Mutating a nanobody against a DUF7660 protein

The target is a DUF7660 domain-containing protein from Pseudodesulfovibrio.

Target sequence: MILEEVETREDLVVFIKQLELEVASRECNWGNTTLEDYLEAMSAWINDMGGLYSNLKIDIKNEPMWRTFARILRAATIYE

Starting nanobody, numbered sequentially along the chain: QVQLVESGGGLVQAGGSLRLSCAASGSISSFGLMGWYRQAPGKQRELVAVINSNGGTYYADSVEGRSTISSDNAKNTVYLQLSSLKPEDTAVYYCNAQQYAGRGSAEIEYYWGQGTQVTVSS

The predicted pose of the binder on its target:
């Protein structure tokens, strides 16, 4: 499941399962690999979202809520 | 460039089995996940199964218990064994791979094969 294809609640479940497989992989290249670091990154990304969406040219009002959540989860793997 | 080539599709009667193969070639560094998706005519593409480099797997509910995904990492090849096939399994099956871009590493590159047709007759 790629980020831009996430539309529904069920799509988000699949996306999260894939993130779980990524973090368990020997080839995992996440920057935030502890629960504490991941939660801190998630909070920071959400705090900054207005500016970040503008820079990425993403219209937050037209993005499905579940895709917004998936975007947060993907960003939290590396955001500082 | 990474290229994915699917094979093993075809026509099969309901209750039958097929083994799909996906070979990856080209500028391969390391795949985080490989997997299979399918798309029936007029429907959205849906996940079938994914596998990580450790052999961890996830299956869509629609194929759980009737499919097995496996990999040969030395050959960069992923297999999907489908069994107890039903007419609703008729679709084009696509191989997918995601790999970490080099430095900066959490950036994900996605690759798709051209697809292989599976047709299940009643």
């Amino acid at each position: 499941m790629i980020l831009e294809e996430v539309e529904t609640r069920e799509d988000l479940v699949v996306f999260i399962k894939q993130l779980e497989l990524e973090v368990a992989s020997r080839e995992c290249n996440w920057g935030n690999t502890t629960l504490e670091d991941y939660l801190e990154a998630m909070s920071a990304w959400i705090n900054d979202m207005g500016g970040l969406y503008s820079n990425l040219k993403i219209d937050i009002k037209n993005e499905p809520m579940w895709r917004t959540f998936a975007r947060i989860l993907r960003a939290a793997t590396i955001y500082e | 460039q990474v290229q994915l080539v699917e094979s093993g599709g075809g026509l099969v009667q309901a209750g039958g089995s097929l083994r799909l193969s996906c070979a990856a070639s080209g500028s391969i560094s390391s795949f985080g996940l490989m997997g299979w998706y399918r798309q029936a005519p007029g429907k959205q593409r849906e996940l079938v199964a994914v596998i990580n480099s450790n052999g961890g797997t996830y299956y869509a509910d629609s194929v759980e218990g009737r499919s097995t995904i496996s990999s040969d990492n030395a050959k960069n090849t992923v297999y999907l064994q489908l069994s107890s096939l039903k007419p609703e399994d008729t679709a084009v099956y696509y191989c997918n791979a995601q790999q970490y871009a080099g430095r900066g590493s959490a950036e994900i590159e996605y690759y798709w094969g051209q697809g292989t047709q599976v047709t299940v007759s009643s």

Every structure and binding outcome here comes from prediction, not measurement.

Which better describes the nanobody's Leu33→Phe variant: a stronger binder than the starting sequence, or a weaker one?

Prediction: A weaker one. In CDR1, either side chain rests against the target's helical Gln18, Leu21 and Glu22. The ring adds no partners, and binder Ser53 and Gln98 lose hydrogen bonds, suggesting that its bulk disturbs the fit. The starting nanobody remains the parent sequence, which only a better variant replaces.

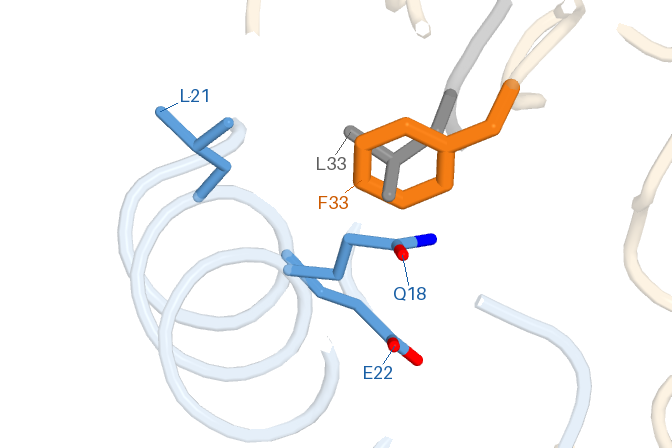
Leu33→Phe, with the old side chain gray, the new one orange, and target Gln18, Leu21 and Glu22 blue. In every panel, a dashed line is a polar contact in that particular model; a bond that most other predictions lack is treated as absent in the text.

Would the Gly56→Arg + Tyr100→Phe variant bind better or worse than the parent sequence?

Prediction: Worse than the parent. Arg56 in CDR2 forms a salt bridge with target Glu20, but Phe100 in CDR3 lacks the hydroxyl that bonded to target Glu22. That loss may outweigh the gain, though this variant cannot separate the mutations.

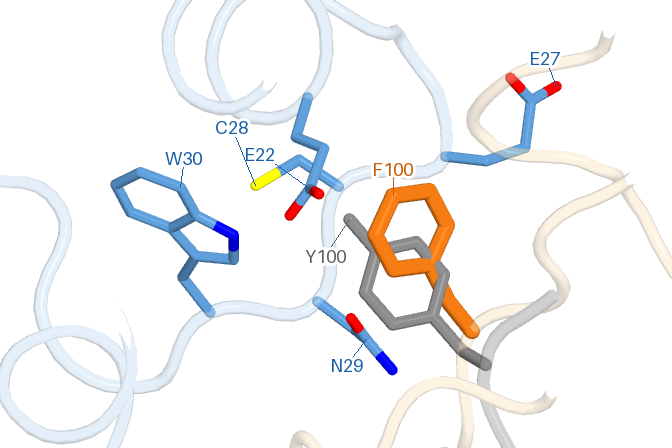
Tyr100→Phe with target Glu22 and Glu27 through Trp30.

How would Asn52→Val + Tyr100→Ala change the interaction with the target?

Prediction: It likely wouldn't change it. Val52 in CDR2 gives up a hydrogen bond to the target's Leu21 backbone but lies against target Leu21, Glu22 and Ser25. Binder Ala100 keeps only target Asn29. The valine's packing and a new bond from binder Gln98 to target Gln18 may offset the losses.

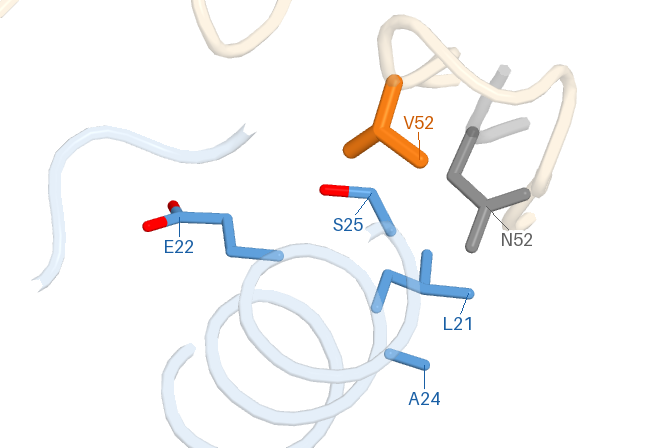
Asn52→Val with target Leu21, Glu22, Ala24 and Ser25.

If you tried Ser105→Arg in the binder, what outcome would you anticipate?

Prediction: Essentially no change. This CDR3 serine only grazes target Asn29, and arginine only grazes target Ile78, so the added charge appears to find no partner.

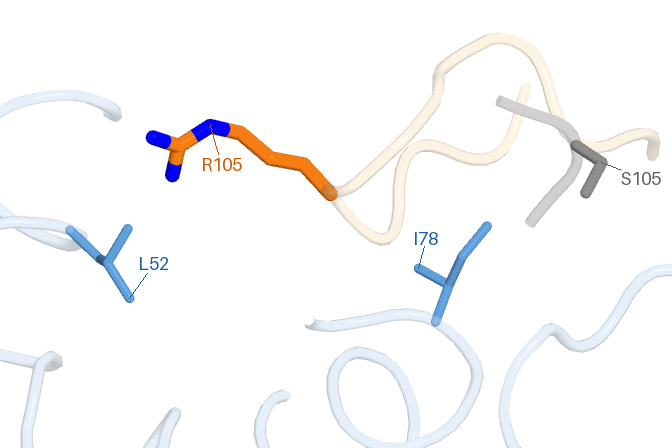
Ser105→Arg with target Leu52 and Ile78, the old binder laid onto the new pose.

Does Asn52→Leu + Gly56→Arg leave the nanobody binding better or worse than the parent sequence?

Prediction: Far worse. The variant cannot be placed reliably on the target, so no contacts explain the result. Leucine lacks the amide that bonded to the target's Leu21 backbone, and arginine adds bulk to CDR2; either could contribute.

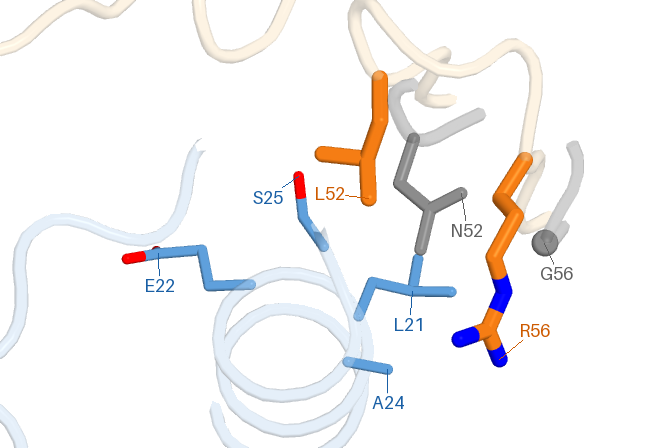
Asn52→Leu + Gly56→Arg with target Leu21, Glu22, Ala24 and Ser25.

Does Asn52→Ser undermine what the parent sequence already does well?

Prediction: No, it keeps pace. Serine stays against target Leu21 without the backbone bond. Binder Asn54 loses its bonds to target Arg26, while binder Tyr100 gains one to target Arg74, perhaps compensating.

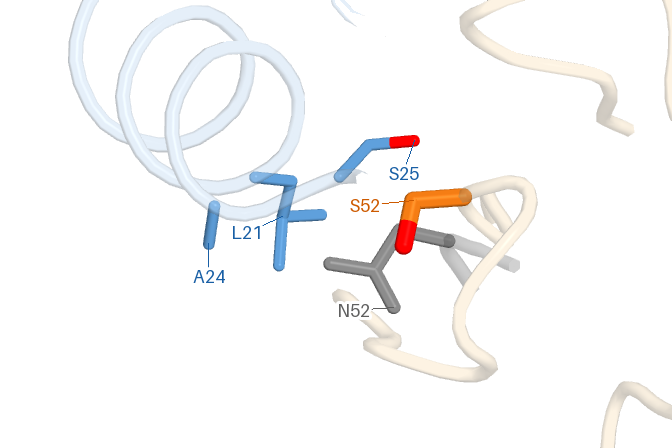
Asn52→Ser with target Leu21, Ala24 and Ser25.

Is the Tyr110→Glu variant a stronger binder than the parent sequence, or a weaker one?

Prediction: A stronger binder. This CDR3 position keeps its contact with target Ile2, while binder Tyr37, Gln98 and Tyr100 gain hydrogen bonds to target Gln18, the Met1 backbone and the Asn29 backbone, respectively. Some other contacts lapse. The glutamate sits near the like charge of target Glu5, so the benefit probably comes from the interface resettling. This variant becomes the parent sequence.

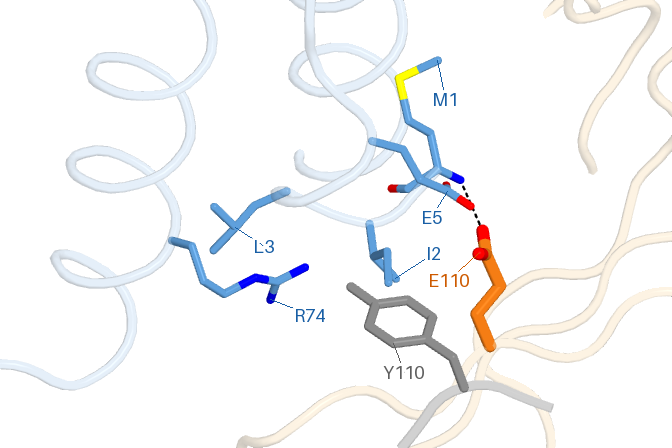
Tyr110→Glu with target Met1, Ile2, Leu3, Glu5 and Arg74.

Would the Gly56→Leu + Ile108→Val variant bind better or worse than the parent sequence?

Prediction: Better than the parent. Binder Leu56 only skims target Leu21 and Ala24, and Val108 in CDR3 meets target Arg74 as isoleucine did. The benefit may be indirect: binder Val50 now reaches target Leu21, the binder's Ala106 backbone bonds to target Arg74, and binder Glu110 bonds to the target's Ile2 backbone. Neither mutation can be credited alone, and both join the parent sequence.

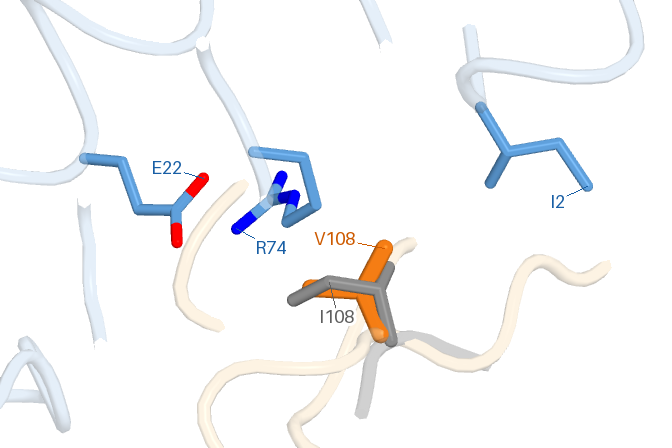
Ile108→Val with target Ile2, Glu22 and Arg74.

How would Asn52→Ile + Ser53→Thr change the interaction?

Prediction: It would weaken it greatly. In the parent, binder Asn52 bonds to the target's Leu21 backbone, and binder Ser53 to target Arg26 and Glu27. Adjacent branched side chains might distort CDR2, but there is no trustworthy pose to confirm it.

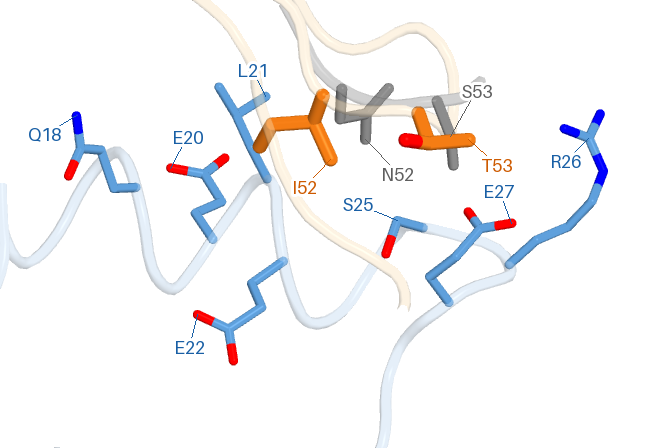
Asn52→Ile + Ser53→Thr laid onto the parent's pose, with target residues including Leu21, Ser25, Arg26 and Glu27.

If you tried Asn54→Ile, what would you anticipate for binding?

Prediction: A steep decline. This CDR2 asparagine hydrogen-bonds to the target's Ala24 and Arg26 backbone and to the Arg26 side chain. Isoleucine merely leans on Arg26, suggesting that nonpolar contact cannot replace the amide's grip on this target loop.

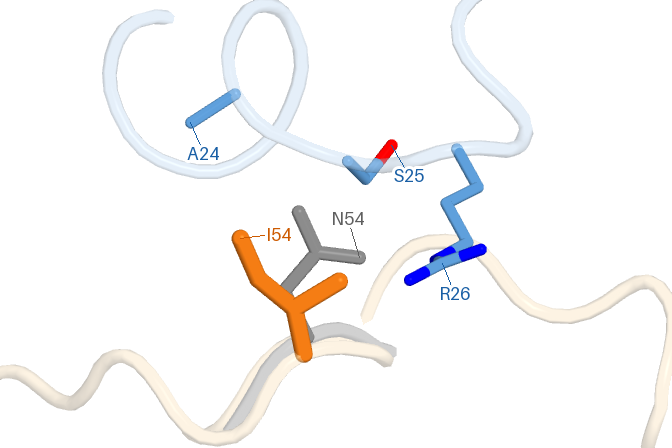
Asn54→Ile with target Ala24, Ser25 and Arg26.

Does Thr57→Tyr leave the nanobody binding better or worse than the parent sequence?

Prediction: Worse. Either CDR2 side chain hardly reaches target Leu21. Binder Glu110 loses its bond to the target's Ile2 backbone while binder Gln98 gains one to target Gln18, so the contacts offer no clear explanation.

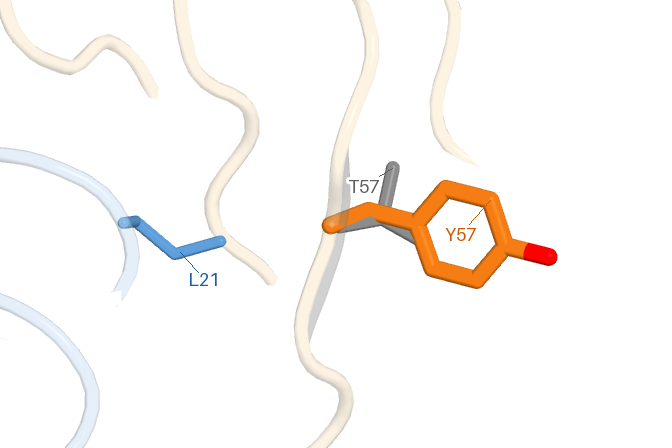
Thr57→Tyr with target Leu21.

Does Phe31→Ile undermine the parent sequence's hold on the target?

Prediction: No, it keeps pace. Both side chains only brush target Glu27, so this CDR1 position seems peripheral.

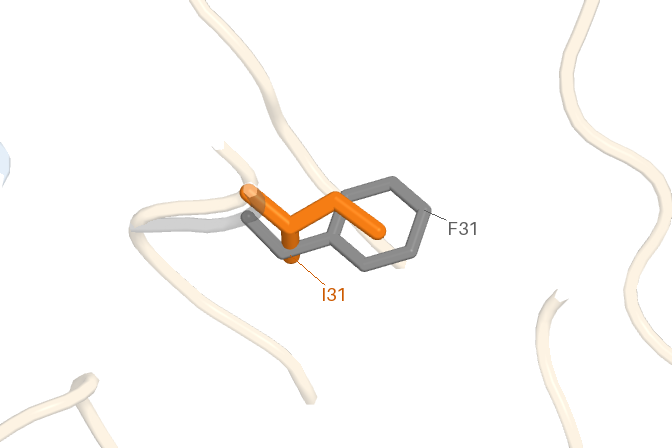
Phe31→Ile, with no target residue near enough to draw.

Which better describes the Asn54→Tyr variant: a stronger binder than the parent sequence, or a weaker one?

Prediction: A much weaker one. The ring covers target Ala24, Ser25 and Arg26 but makes none of asparagine's hydrogen bonds, and binder Ser30 lets go of target Glu27. As with isoleucine, the missing amide is the likely cause.

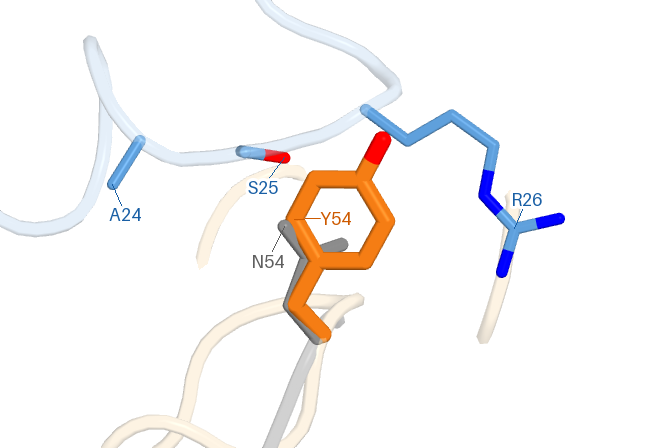
Asn54→Tyr with target Ala24, Ser25 and Arg26.

Would the Gly104→Asp variant bind better or worse than the parent sequence?

Prediction: Neither; about the same. This CDR3 position has only glancing contact with target Asn29 either way. The backbones of binder Gly102 and Arg103 gain bonds to that asparagine without evident benefit.

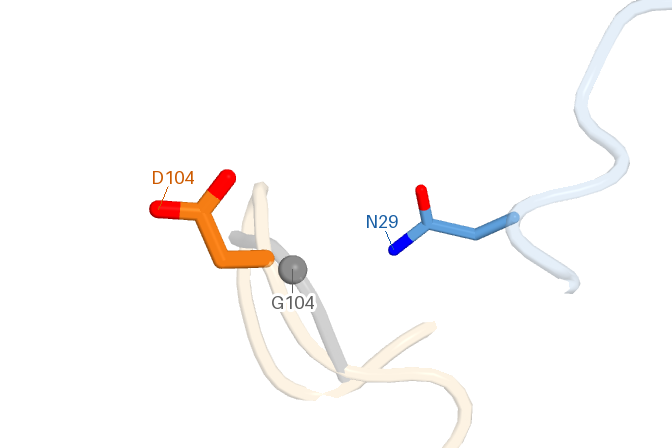
Gly104→Asp with target Asn29.

How would Ser53→Gly change the interaction?

Prediction: It would weaken it. The CDR2 serine bonds to target Arg26 through its backbone and to target Glu27 through its hydroxyl. Glycine holds no lasting contact, perhaps because its flexibility loosens the loop.

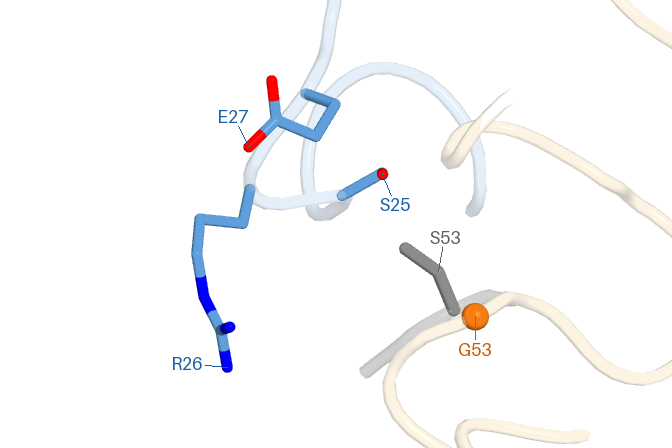
Ser53→Gly with target Ser25, Arg26 and Glu27.

If you tried Tyr100→Phe alone, what outcome would you anticipate?

Prediction: A decline. The ring still lies along target Glu22 and Glu27 through Asn29, and adds Trp30, but its hydrogen bonds to Glu22 and the Asn29 backbone disappear. A ring here apparently needs its hydroxyl to suit these polar neighbors.

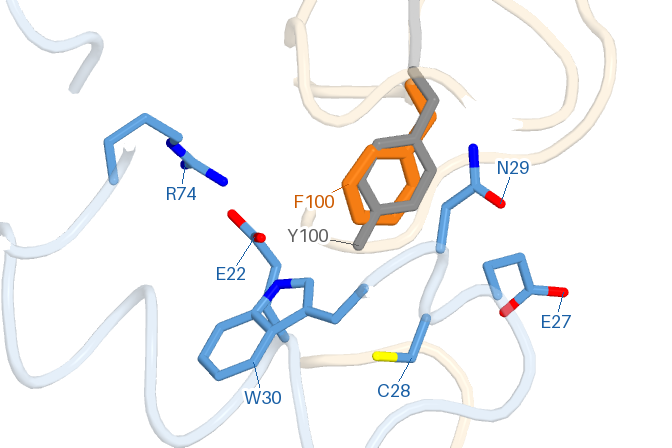
Tyr100→Phe with target Glu22, Glu27 through Trp30, and Arg74.

Does Ser53→Ala leave the nanobody binding better or worse than the parent sequence?

Prediction: Neither; binding looks about equal. Alanine keeps the backbone bond to target Arg26 and rests against target Glu27. Set beside glycine, this suggests that backbone position matters more than the hydroxyl.

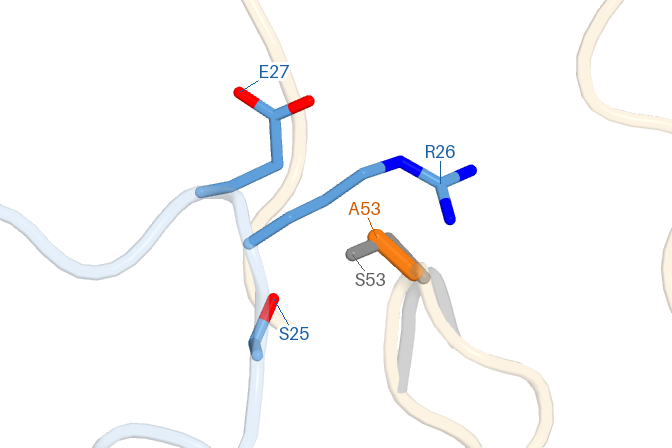
Ser53→Ala with target Ser25, Arg26 and Glu27.

Does Asn52→Lys + Tyr100→Gly undermine what the parent sequence does well?

Prediction: Yes, severely. The mutations remove side chains that bond to target Leu21, Glu22 and Asn29. No dependable pose emerges, so the blame cannot be divided between them.

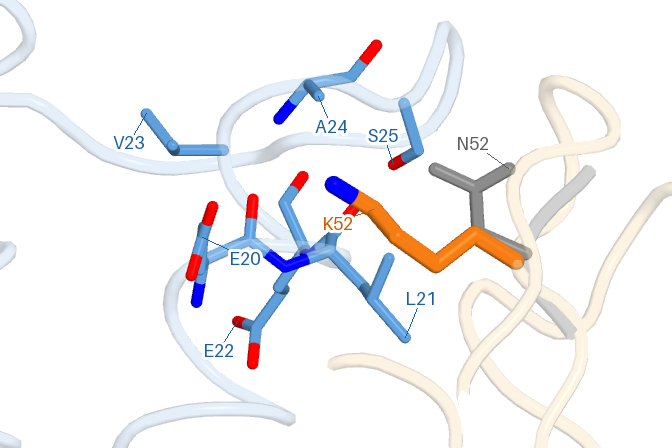
Asn52→Lys laid onto the parent's pose, with target Glu20 through Ser25.

Is the Ser53→Arg variant a stronger binder than the parent sequence, or a weaker one?

Prediction: A weaker one. Arginine forms a salt bridge with target Glu27 but loses the backbone bond to target Arg26, and binder Ser30, Asn52 and Asn54 also shed contacts. The long side chain probably displaces CDR2.

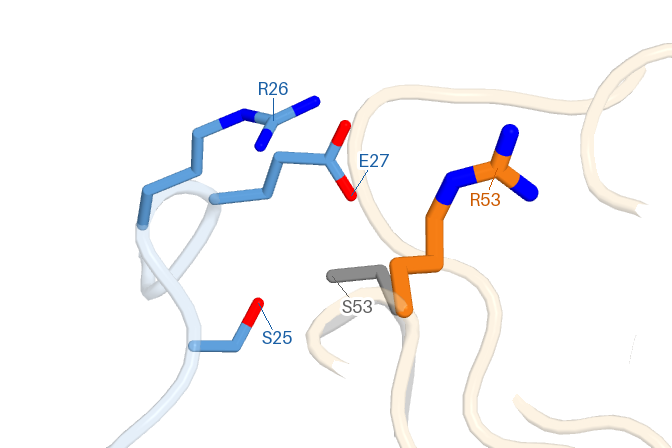
Ser53→Arg with target Ser25, Arg26 and Glu27.

The best design carries Gly56→Leu + Ile108→Val + Tyr110→Glu. It is predicted to bind far better than the starting nanobody, with moderate confidence in its modelled interface.

Final sequence: QVQLVESGGGLVQAGGSLRLSCAASGSISSFGLMGWYRQAPGKQRELVAVINSNGLTYYADSVEGRSTISSDNAKNTVYLQLSSLKPEDTAVYYCNAQQYAGRGSAEVEEYWGQGTQVTVSS

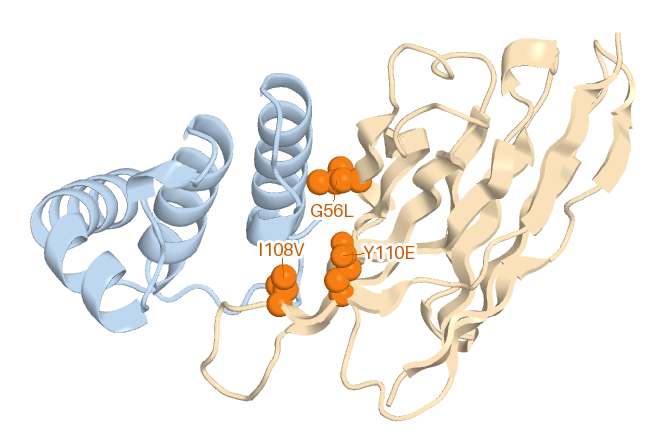
The final complex, target pale blue and binder pale orange, with the mutated side chains as orange spheres.

The predictions favor a binder whose CDR2 hydrogen-bonds to the target's backbone from Leu21 to Arg26. Binder position 54 appears to need asparagine's amide. Position 53 prefers serine or alanine, which preserve the backbone bond. Position 52 suits compact side chains: asparagine, serine or, alongside Ala100, valine. Leucine, isoleucine and lysine there fare badly, though each comes with a second mutation.

Elsewhere on the binder, the predictions favor Leu33 over phenylalanine against the target's helix, Tyr100 over phenylalanine beside target Glu22, Glu110 at the target's N-terminus, and Leu56 together with Val108. The changes at peripheral positions 31, 104 and 105 make little difference. The predictions argue against tyrosine at 57, glycine at 53, and trading hydrogen bonds for bulk or a lone salt bridge.